Biochemist: What surface of the target does this minibinder cover? The target is the protein-export chaperone SecB from Paenibacillus: MLAAIQLKHYYVSNIQFKYSPDSEDIQNKNVEFSHDINYGEDDNVTVILSCKISDDAGLLLDVTLIGYFEVTFDGEDEEKRGYNVKDLCERNTLSILFPYLRSTISDVSVKANTEPIILPTINIVQLIEEQKERIVEEQKERDSETSL

The starting binder is: GLELIIILPDGREIRFRFEIEEDEDGNLYFIIRVEFEGEEYVTIIQLDPDGDLDEDLIRDHAALQINAYYDFFNDEDDEFYIEDFLPNFKLVR

Folding the sequences together gives this model.
């Protein structure tokens, strides 16, 4: 067994929802993910996954999950195989939390009786990587403009 | 349990086994076993002990893990999404 990942428990640590209908009807939504992975003792890993959804019409939905995992892996084969097993574990922990993130966001939007908000993809790791690439490109553009 | 074999573009096989297990204390677990190139990877997700089995949640977990392992092992620049798997995925204990 090269790696074992177990979700022990999770909870939703923050739900913030605001809607102000005074704004113009604008359909542009900004969806931003953030995460953090903290390695503890005895193979304990704490993973934080957040999603912030906002638009110009005064919608704000901000949800944070905290997952408590036990992660074990055999790092000795990493060089032989060309795989970073730690990267695999980090990807998979985010993927484990995503269904709960999606469900929480959907439930809040339905309960608020606004348009339903359903996260559109099942590959949370790919979404986070695409978001990082956009943020890096935007920062490069701002840095270039500022230095001039 | 359900078994699934995904074949990468280069012909290598990823073998998935999905199970729901109950321990002696009544805790429920969704277990995903992945075999690739002679190695085994195991994901264990404790389910809500107070709820009924949620087939949509189980499908979501399965699809997300399949996509994650595919992306991790695949050396090609292709897109793989098992979204059509979700509506028909049914796991029996």
């Amino acid at each position: 067994m090269l790696a074992a990942i177990q979700l022990k428990h999770y909870y939703v640590s923050n739900i913030q929802f605001k809607y102000s209908p005074d704004s113009e009807d604008i359909q542009n939504k900004n969806v931003e993910f953030s995460h953090d992975i903290n390695y503890g003792e005895d193979d304990n890993v704490t993973v934080i996954l957040s999603c912030k959804i906002s638009d110009d019409a005064g919608l704000l939905l901000d949800v944070t999950l905290i997952g408590y995992f036990e992660v074990t892996f055999d790092g000795e084969d990493e060089e032989k195989r060309g795989y970073n097993v730690k990267d695999l574990c980090e990807r998979n922990t985010l993927s484990i939390l995503f269904p709960y993130l999606r469900s929480t966001i959907s439930d809040v939007s339905v309960k608020a009786n606004t348009e339903p908000i359903i996260l559109p993809t099942i590959n949370i790791v790919q979404l986070i990587e695409e978001q990082k690439e956009r943020i890096v490109e935007e920062q490069k553009e701002r840095d270039s403009e500022t230095s001039l | 349990g359900l078994e699934l074999i995904i074949i990468l573009p280069d012909g290598r096989e990823i073998r998935f086994r999905f199970e729901i297990e109950e321990d002696e204390d009544g805790n429920l677990y969704f277990i995903i076993r992945v075999e690739f190139e002679g190695e085994e990877y195991v994901t264990i997700i404790q389910l809500d002990p107070d709820g009924d089995l949620d087939e949509d949640l189980i499908r979501d977990h399965a699809a997300l893990q399949i996509n994650a392992y595919y992306d991790f092992f695949n050396d090609e620049d292709d897109e793989f999404y098992i979204e059509d798997f979700l509506p028909n995925f049914k796991l029996v204990r």

Structural biologist: It covers SecB's first strand and a neighboring helical face. The binder's fourth strand pairs with target Leu2 through Leu7, while its first helix lies across target Leu88, Asn92, Ile96, Pro99 and Tyr100. Every structure and outcome here is computed, with no affinity measurement behind it.

Biochemist: What does Ile44→Phe do in the binder's fourth strand?

Structural biologist: Predicted binding is unchanged. Either residue touches target Gln6 and hydrogen-bonds to Ile5 and Leu7 through the backbone, so the ring adds nothing evident. Ile44 stays.

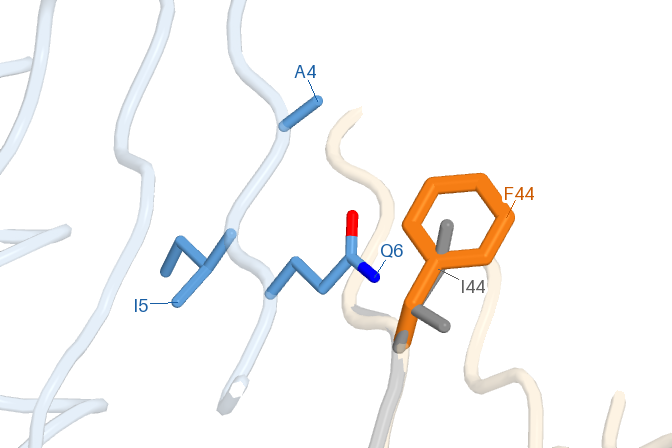
Ile44→Phe near target Ile5 and Gln6, with the old side chain gray, the new one orange and target residues blue. The close-ups each come from a single predicted structure, whose polar contacts are dashed; a bond that most other predictions lack is treated as absent in the text.

Biochemist: And Gln65→Lys, in the binder's helix?

Structural biologist: Computed binding goes down sharply. Glutamine hydrogen-bonds to both the side chain and backbone of target Asn92, whereas lysine loses the backbone bond. A neutral amide may suit this spot better than a long, charged side chain. Gln65 stays.

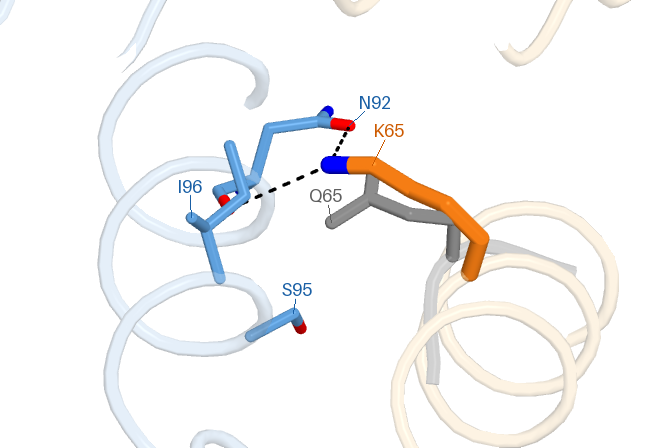
Gln65→Lys with target Asn92, Ser95 and Ile96.

Biochemist: What about Glu39→Arg together with Tyr41→Phe?

Structural biologist: This variant outperforms the starting design in silico and becomes the current lead. Binder position 39 leaves target Leu2 to touch and hydrogen-bond with Tyr83. Phe41 keeps tyrosine's contacts with target Leu2 and Leu88 and adds Tyr83. Elsewhere, binder Ala68 meets target Asn92, while binder Tyr69 loses its hydrogen bond there. This variant alone cannot tell us which substitution helps.

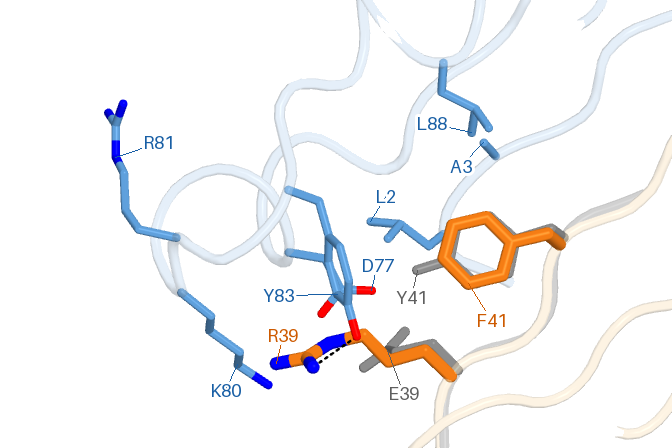
Glu39→Arg and Tyr41→Phe near target Leu2, Tyr83 and Leu88.

Biochemist: How does Glu40→Ala fare, between those two?

Structural biologist: It makes no appreciable difference to predicted binding. Position 40 holds target Leu2 through a backbone hydrogen bond, which alanine makes equally well. The current lead keeps Glu40.

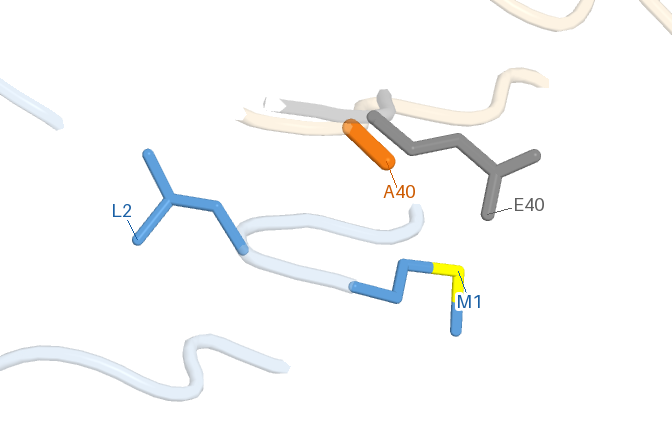
Glu40→Ala beside target Met1 and Leu2.

Biochemist: And Arg39→Glu, restoring the original residue?

Structural biologist: It is predicted to bind more tightly, and takes over as the current lead. Glu39 gives up target Tyr83 and returns to Leu2, while binder Gln65 loses its bond to the Asn92 backbone. Those contacts don't explain the gain, though nearby target Lys80 and Arg81 may prefer an acidic neighbor. Only Phe41 now differs from the start, so it earns the credit for the earlier improvement.

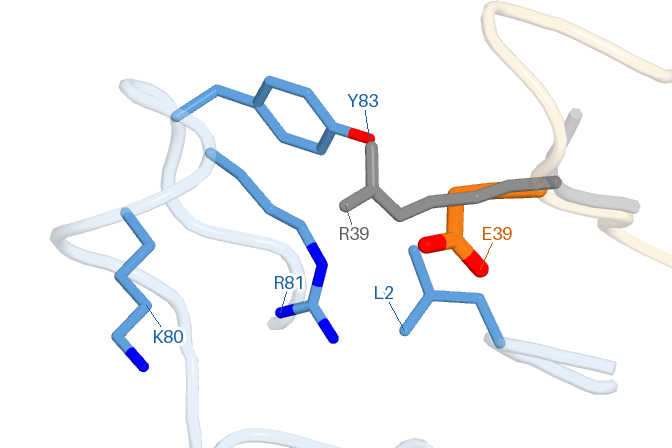
Arg39→Glu with target Leu2, Lys80, Arg81 and Tyr83.

Biochemist: What happens with Val42→Lys in the strand plus Ala68→Asp in the helix?

Structural biologist: Computed binding holds level, and neither is kept. Lys42 preserves valine's contact with target Met1 and its backbone bonds to Ala3 and Ile5. Where alanine only grazed target Asn92 and Ser95, Asp68 hydrogen-bonds to both and rests against Arg91.

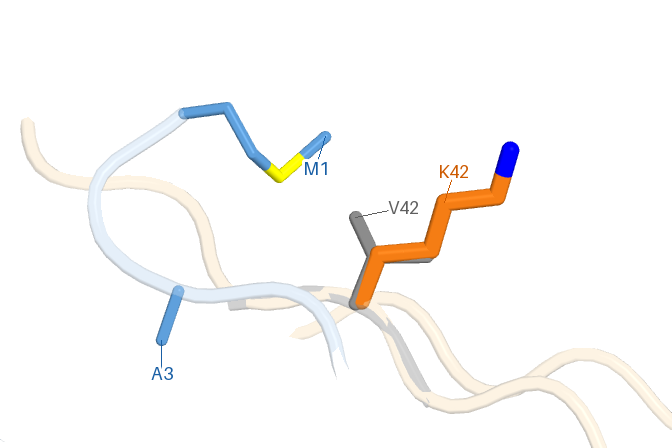
Val42→Lys beside target Met1 and Ala3.

Biochemist: And Ala68→Asp alone?

Structural biologist: It matches the current lead in silico, so Ala68 remains. Aspartate again reaches target Arg91, Asn92 and Ser95. Binder Thr43 gains a hydrogen bond to Asn92, while binder Tyr69 loses its packing there. Stripping water from a carboxylate may cost what the new bonds return.

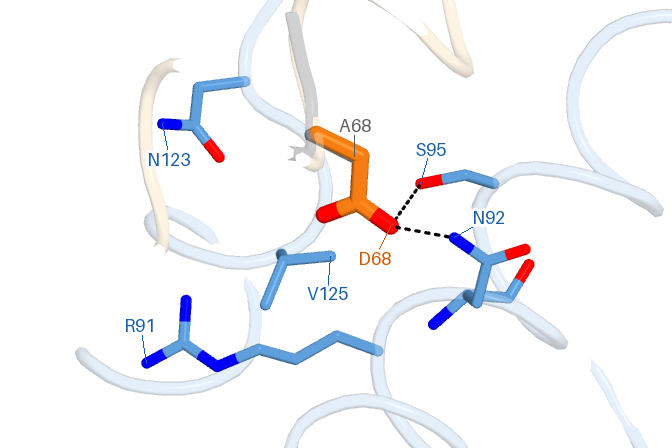
Ala68→Asp with target Arg91, Asn92 and Ser95.

Biochemist: What does Leu64→Phe do in the same helix?

Structural biologist: Predicted binding stays about the same. Leucine already sits against target Phe98, Pro99 and Thr121; phenylalanine also reaches Arg102, and the binder shifts on the target. The patch seems to accommodate either hydrophobic side chain without rewarding bulk. Leu64 is retained.

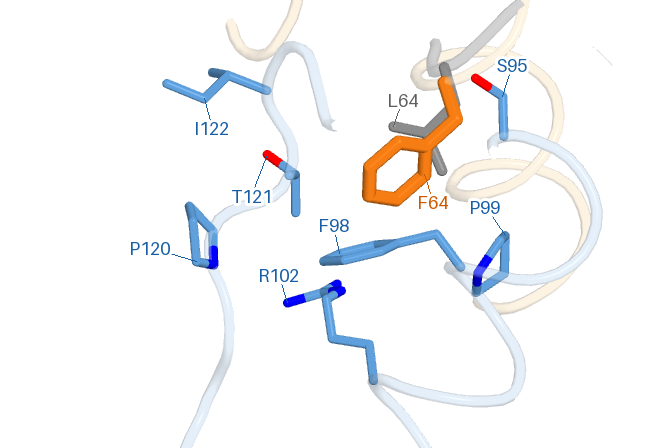
Leu64→Phe among target Phe98, Pro99, Arg102 and Thr121.

Biochemist: How about Glu83→Ala, in a binder loop?

Structural biologist: There is no real change in computed binding. Glutamate's hydrogen bond to target Thr121 disappears and alanine finds no lasting partner, suggesting that the bond contributes little. Glu83 stays.

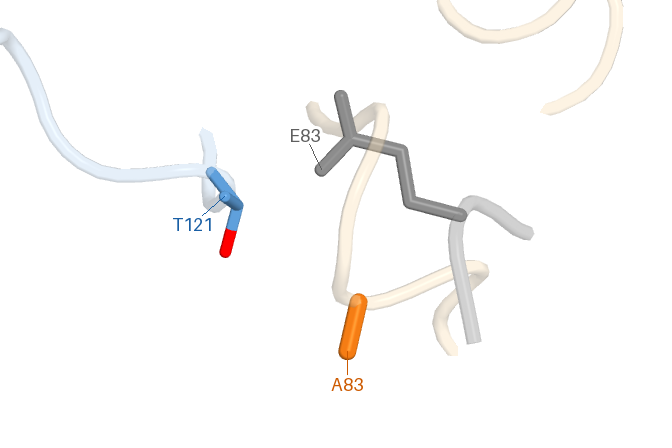
Glu83→Ala near target Thr121, with the old binder laid onto the new pose.

Biochemist: And Ala68→Asp combined with Asp71→Ser?

Structural biologist: The pair leaves predicted binding unchanged and is not carried forward. Asp68 again bonds to target Asn92 and Ser95 and touches Arg91. Ser71 keeps a hydrogen bond to target Asn123 but loses the salt bridge to Arg91. That bridge looks dispensable, at least with another aspartate nearby.

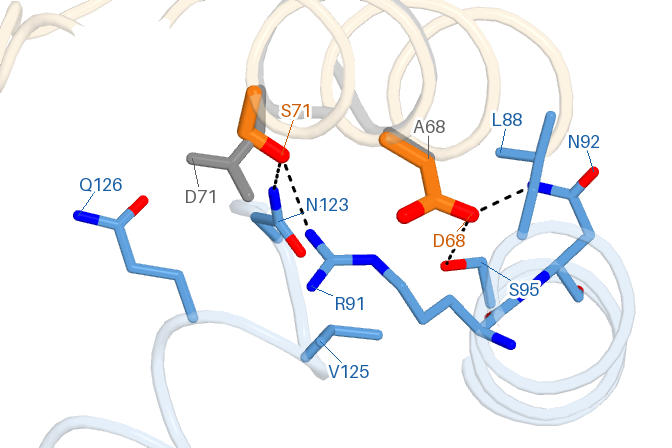
Ala68→Asp and Asp71→Ser near target Arg91, Asn92, Ser95 and Asn123.

Biochemist: What comes of Phe41→Val?

Structural biologist: It performs much like the current lead in silico, and Phe41 stays. Valine keeps target Leu2 and picks up Ala3, but no longer reaches Tyr83 or Leu88. So the ring appears optional. Phenylalanine's advantage over tyrosine may come from removing a hydroxyl from nonpolar surroundings.

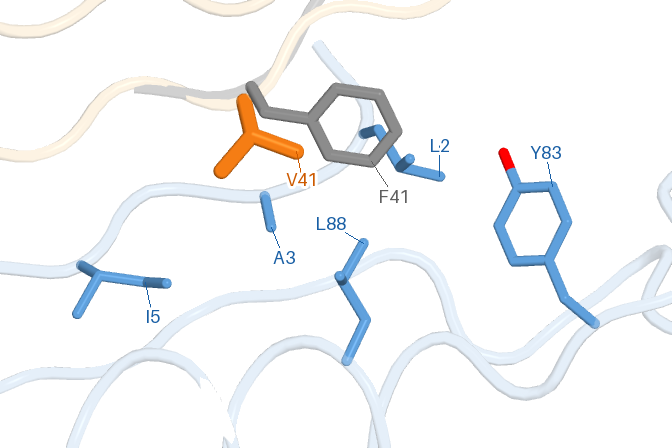
Phe41→Val with target Leu2, Ala3, Tyr83 and Leu88.

Biochemist: And Gln65→Trp?

Structural biologist: That is predicted to diminish binding greatly, so it is dropped. In the current lead, glutamine only brushes target Asn92, Ser95 and Ile96; tryptophan presses against them, and other contacts appear elsewhere. Since lysine also fared badly, I infer that this site tolerates bulk or positive charge poorly, rather than depending on one particular hydrogen bond.

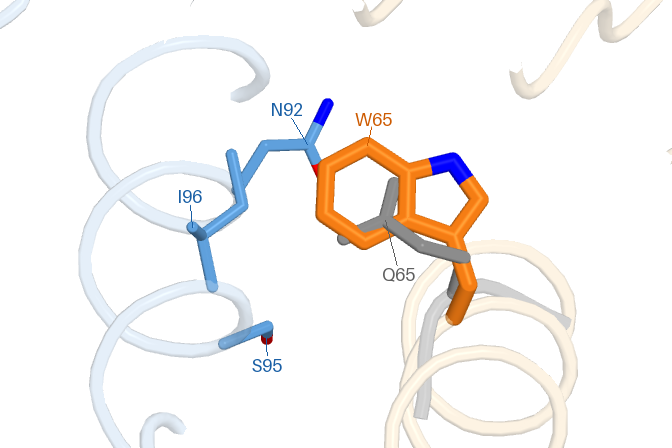
Gln65→Trp with target Asn92, Ser95 and Ile96.

Biochemist: What about His61→Tyr, one helical turn away?

Structural biologist: It is predicted to bind far more weakly. Tyrosine keeps histidine's contacts with target Pro99 and Tyr100, including a hydrogen bond to the latter, but loses Ile96. Binder Leu57 also comes away from Tyr100. The longer side chain probably disturbs a close fit, and His61 remains.

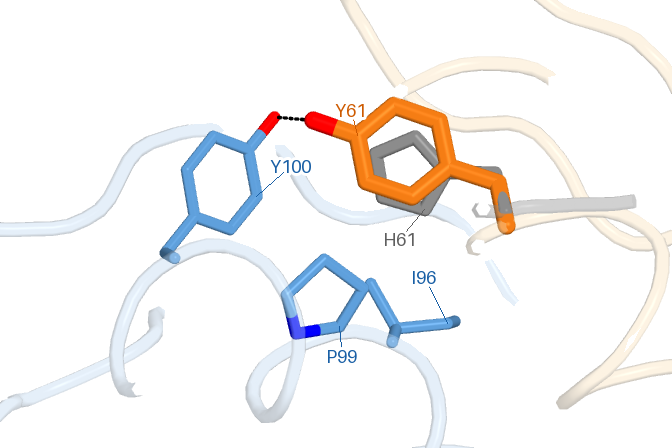
His61→Tyr with target Ile96, Pro99 and Tyr100.

Biochemist: How do Glu40→Arg and Ile44→Lys do together?

Structural biologist: Computed binding goes neither up nor down, and neither is adopted. Position 40 keeps its backbone bonds to target Leu2 and Ala3, and position 44 keeps those to Ile5 and Leu7, still touching Gln6. Strand pairing seems indifferent to these added positive charges.

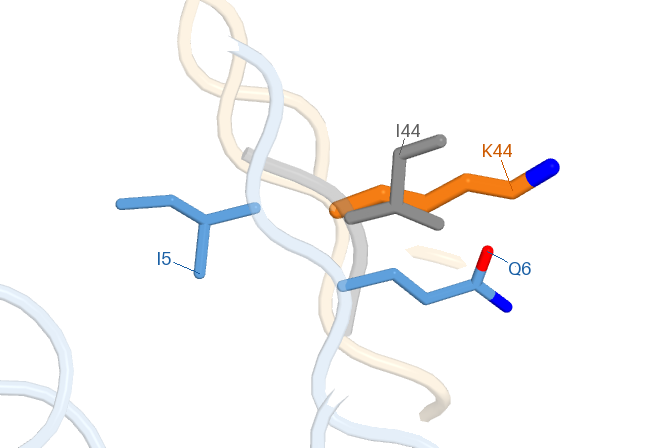
Ile44→Lys beside target Ile5 and Gln6.

Biochemist: And Glu40→Trp with Ile44→Lys?

Structural biologist: Predicted binding is essentially unchanged, so the current lead stands. The same backbone bonds persist, and the large ring finds no new target partner. Binder Asp60 gains a hydrogen bond to target Thr121, without evident benefit.

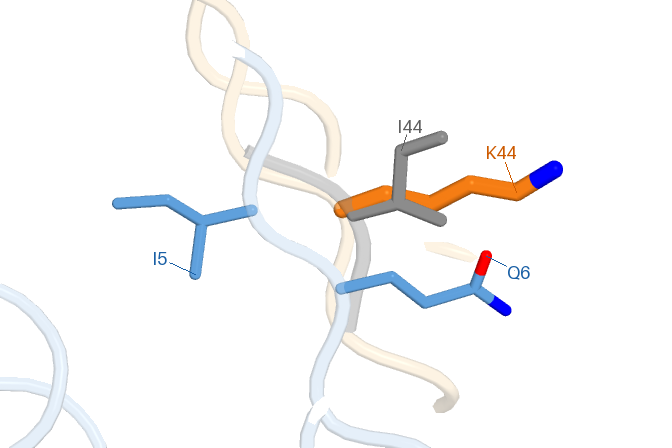
Ile44→Lys with target Ile5 and Gln6.

Biochemist: What does Gln46→Pro do, further along that strand?

Structural biologist: Predicted binding is improved, and this variant becomes the current lead. Glutamine had only slight contact with target Leu7 and Lys8, whereas proline settles against Leu7. Its nonpolar ring suits leucine and may stiffen the binder's backbone where the pairing ends.

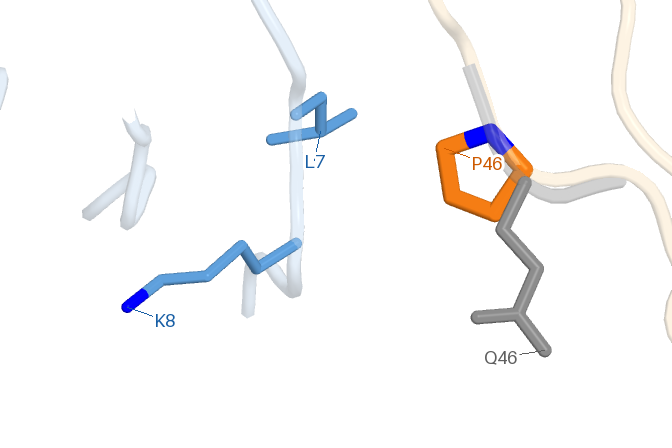
Gln46→Pro beside target Leu7 and Lys8.

Biochemist: Which design comes out best overall?

Structural biologist: The one carrying Tyr41→Phe and Gln46→Pro, which far outperforms the start in silico and has a confidently modelled interface. Its sequence is: GLELIIILPDGREIRFRFEIEEDEDGNLYFIIRVEFEGEEFVTIIPLDPDGDLDEDLIRDHAALQINAYYDFFNDEDDEFYIEDFLPNFKLVR

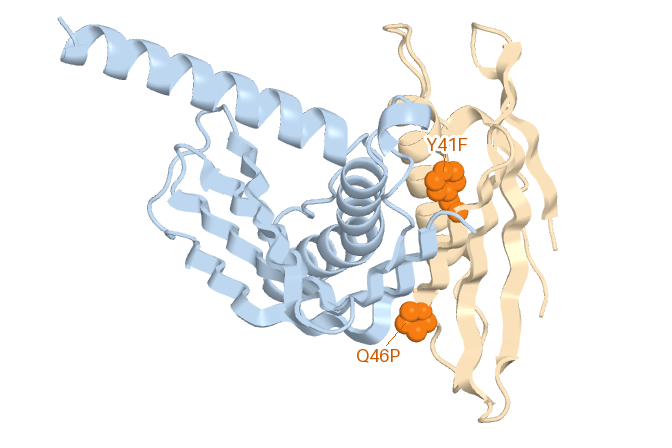
The final complex, with the target pale blue, the binder pale orange and side chains that differ from the start as orange spheres.

Biochemist: So what does this target want from a binder?

Structural biologist: The predictions favor a strand paired with SecB's first strand through the backbone at binder positions 40, 42 and 44, where the side chains tried matter little. They favor a nonpolar residue at 41 near target Leu2, proline at 46 against Leu7, and glutamate over arginine at 39.

On the helix, they favor His61 against target Ile96, Pro99 and Tyr100, and neutral Gln65 by Asn92. Leucine or phenylalanine serves at 64, against Phe98 and Pro99. Binder Tyr69, Phe72 and Phe73 cover the patch around target Tyr83 and Leu88, though they were never varied. Extra hydrogen bonds from position 68 bring no predicted gain. Above all, the predictions argue against tyrosine at 61 and lysine or tryptophan at 65.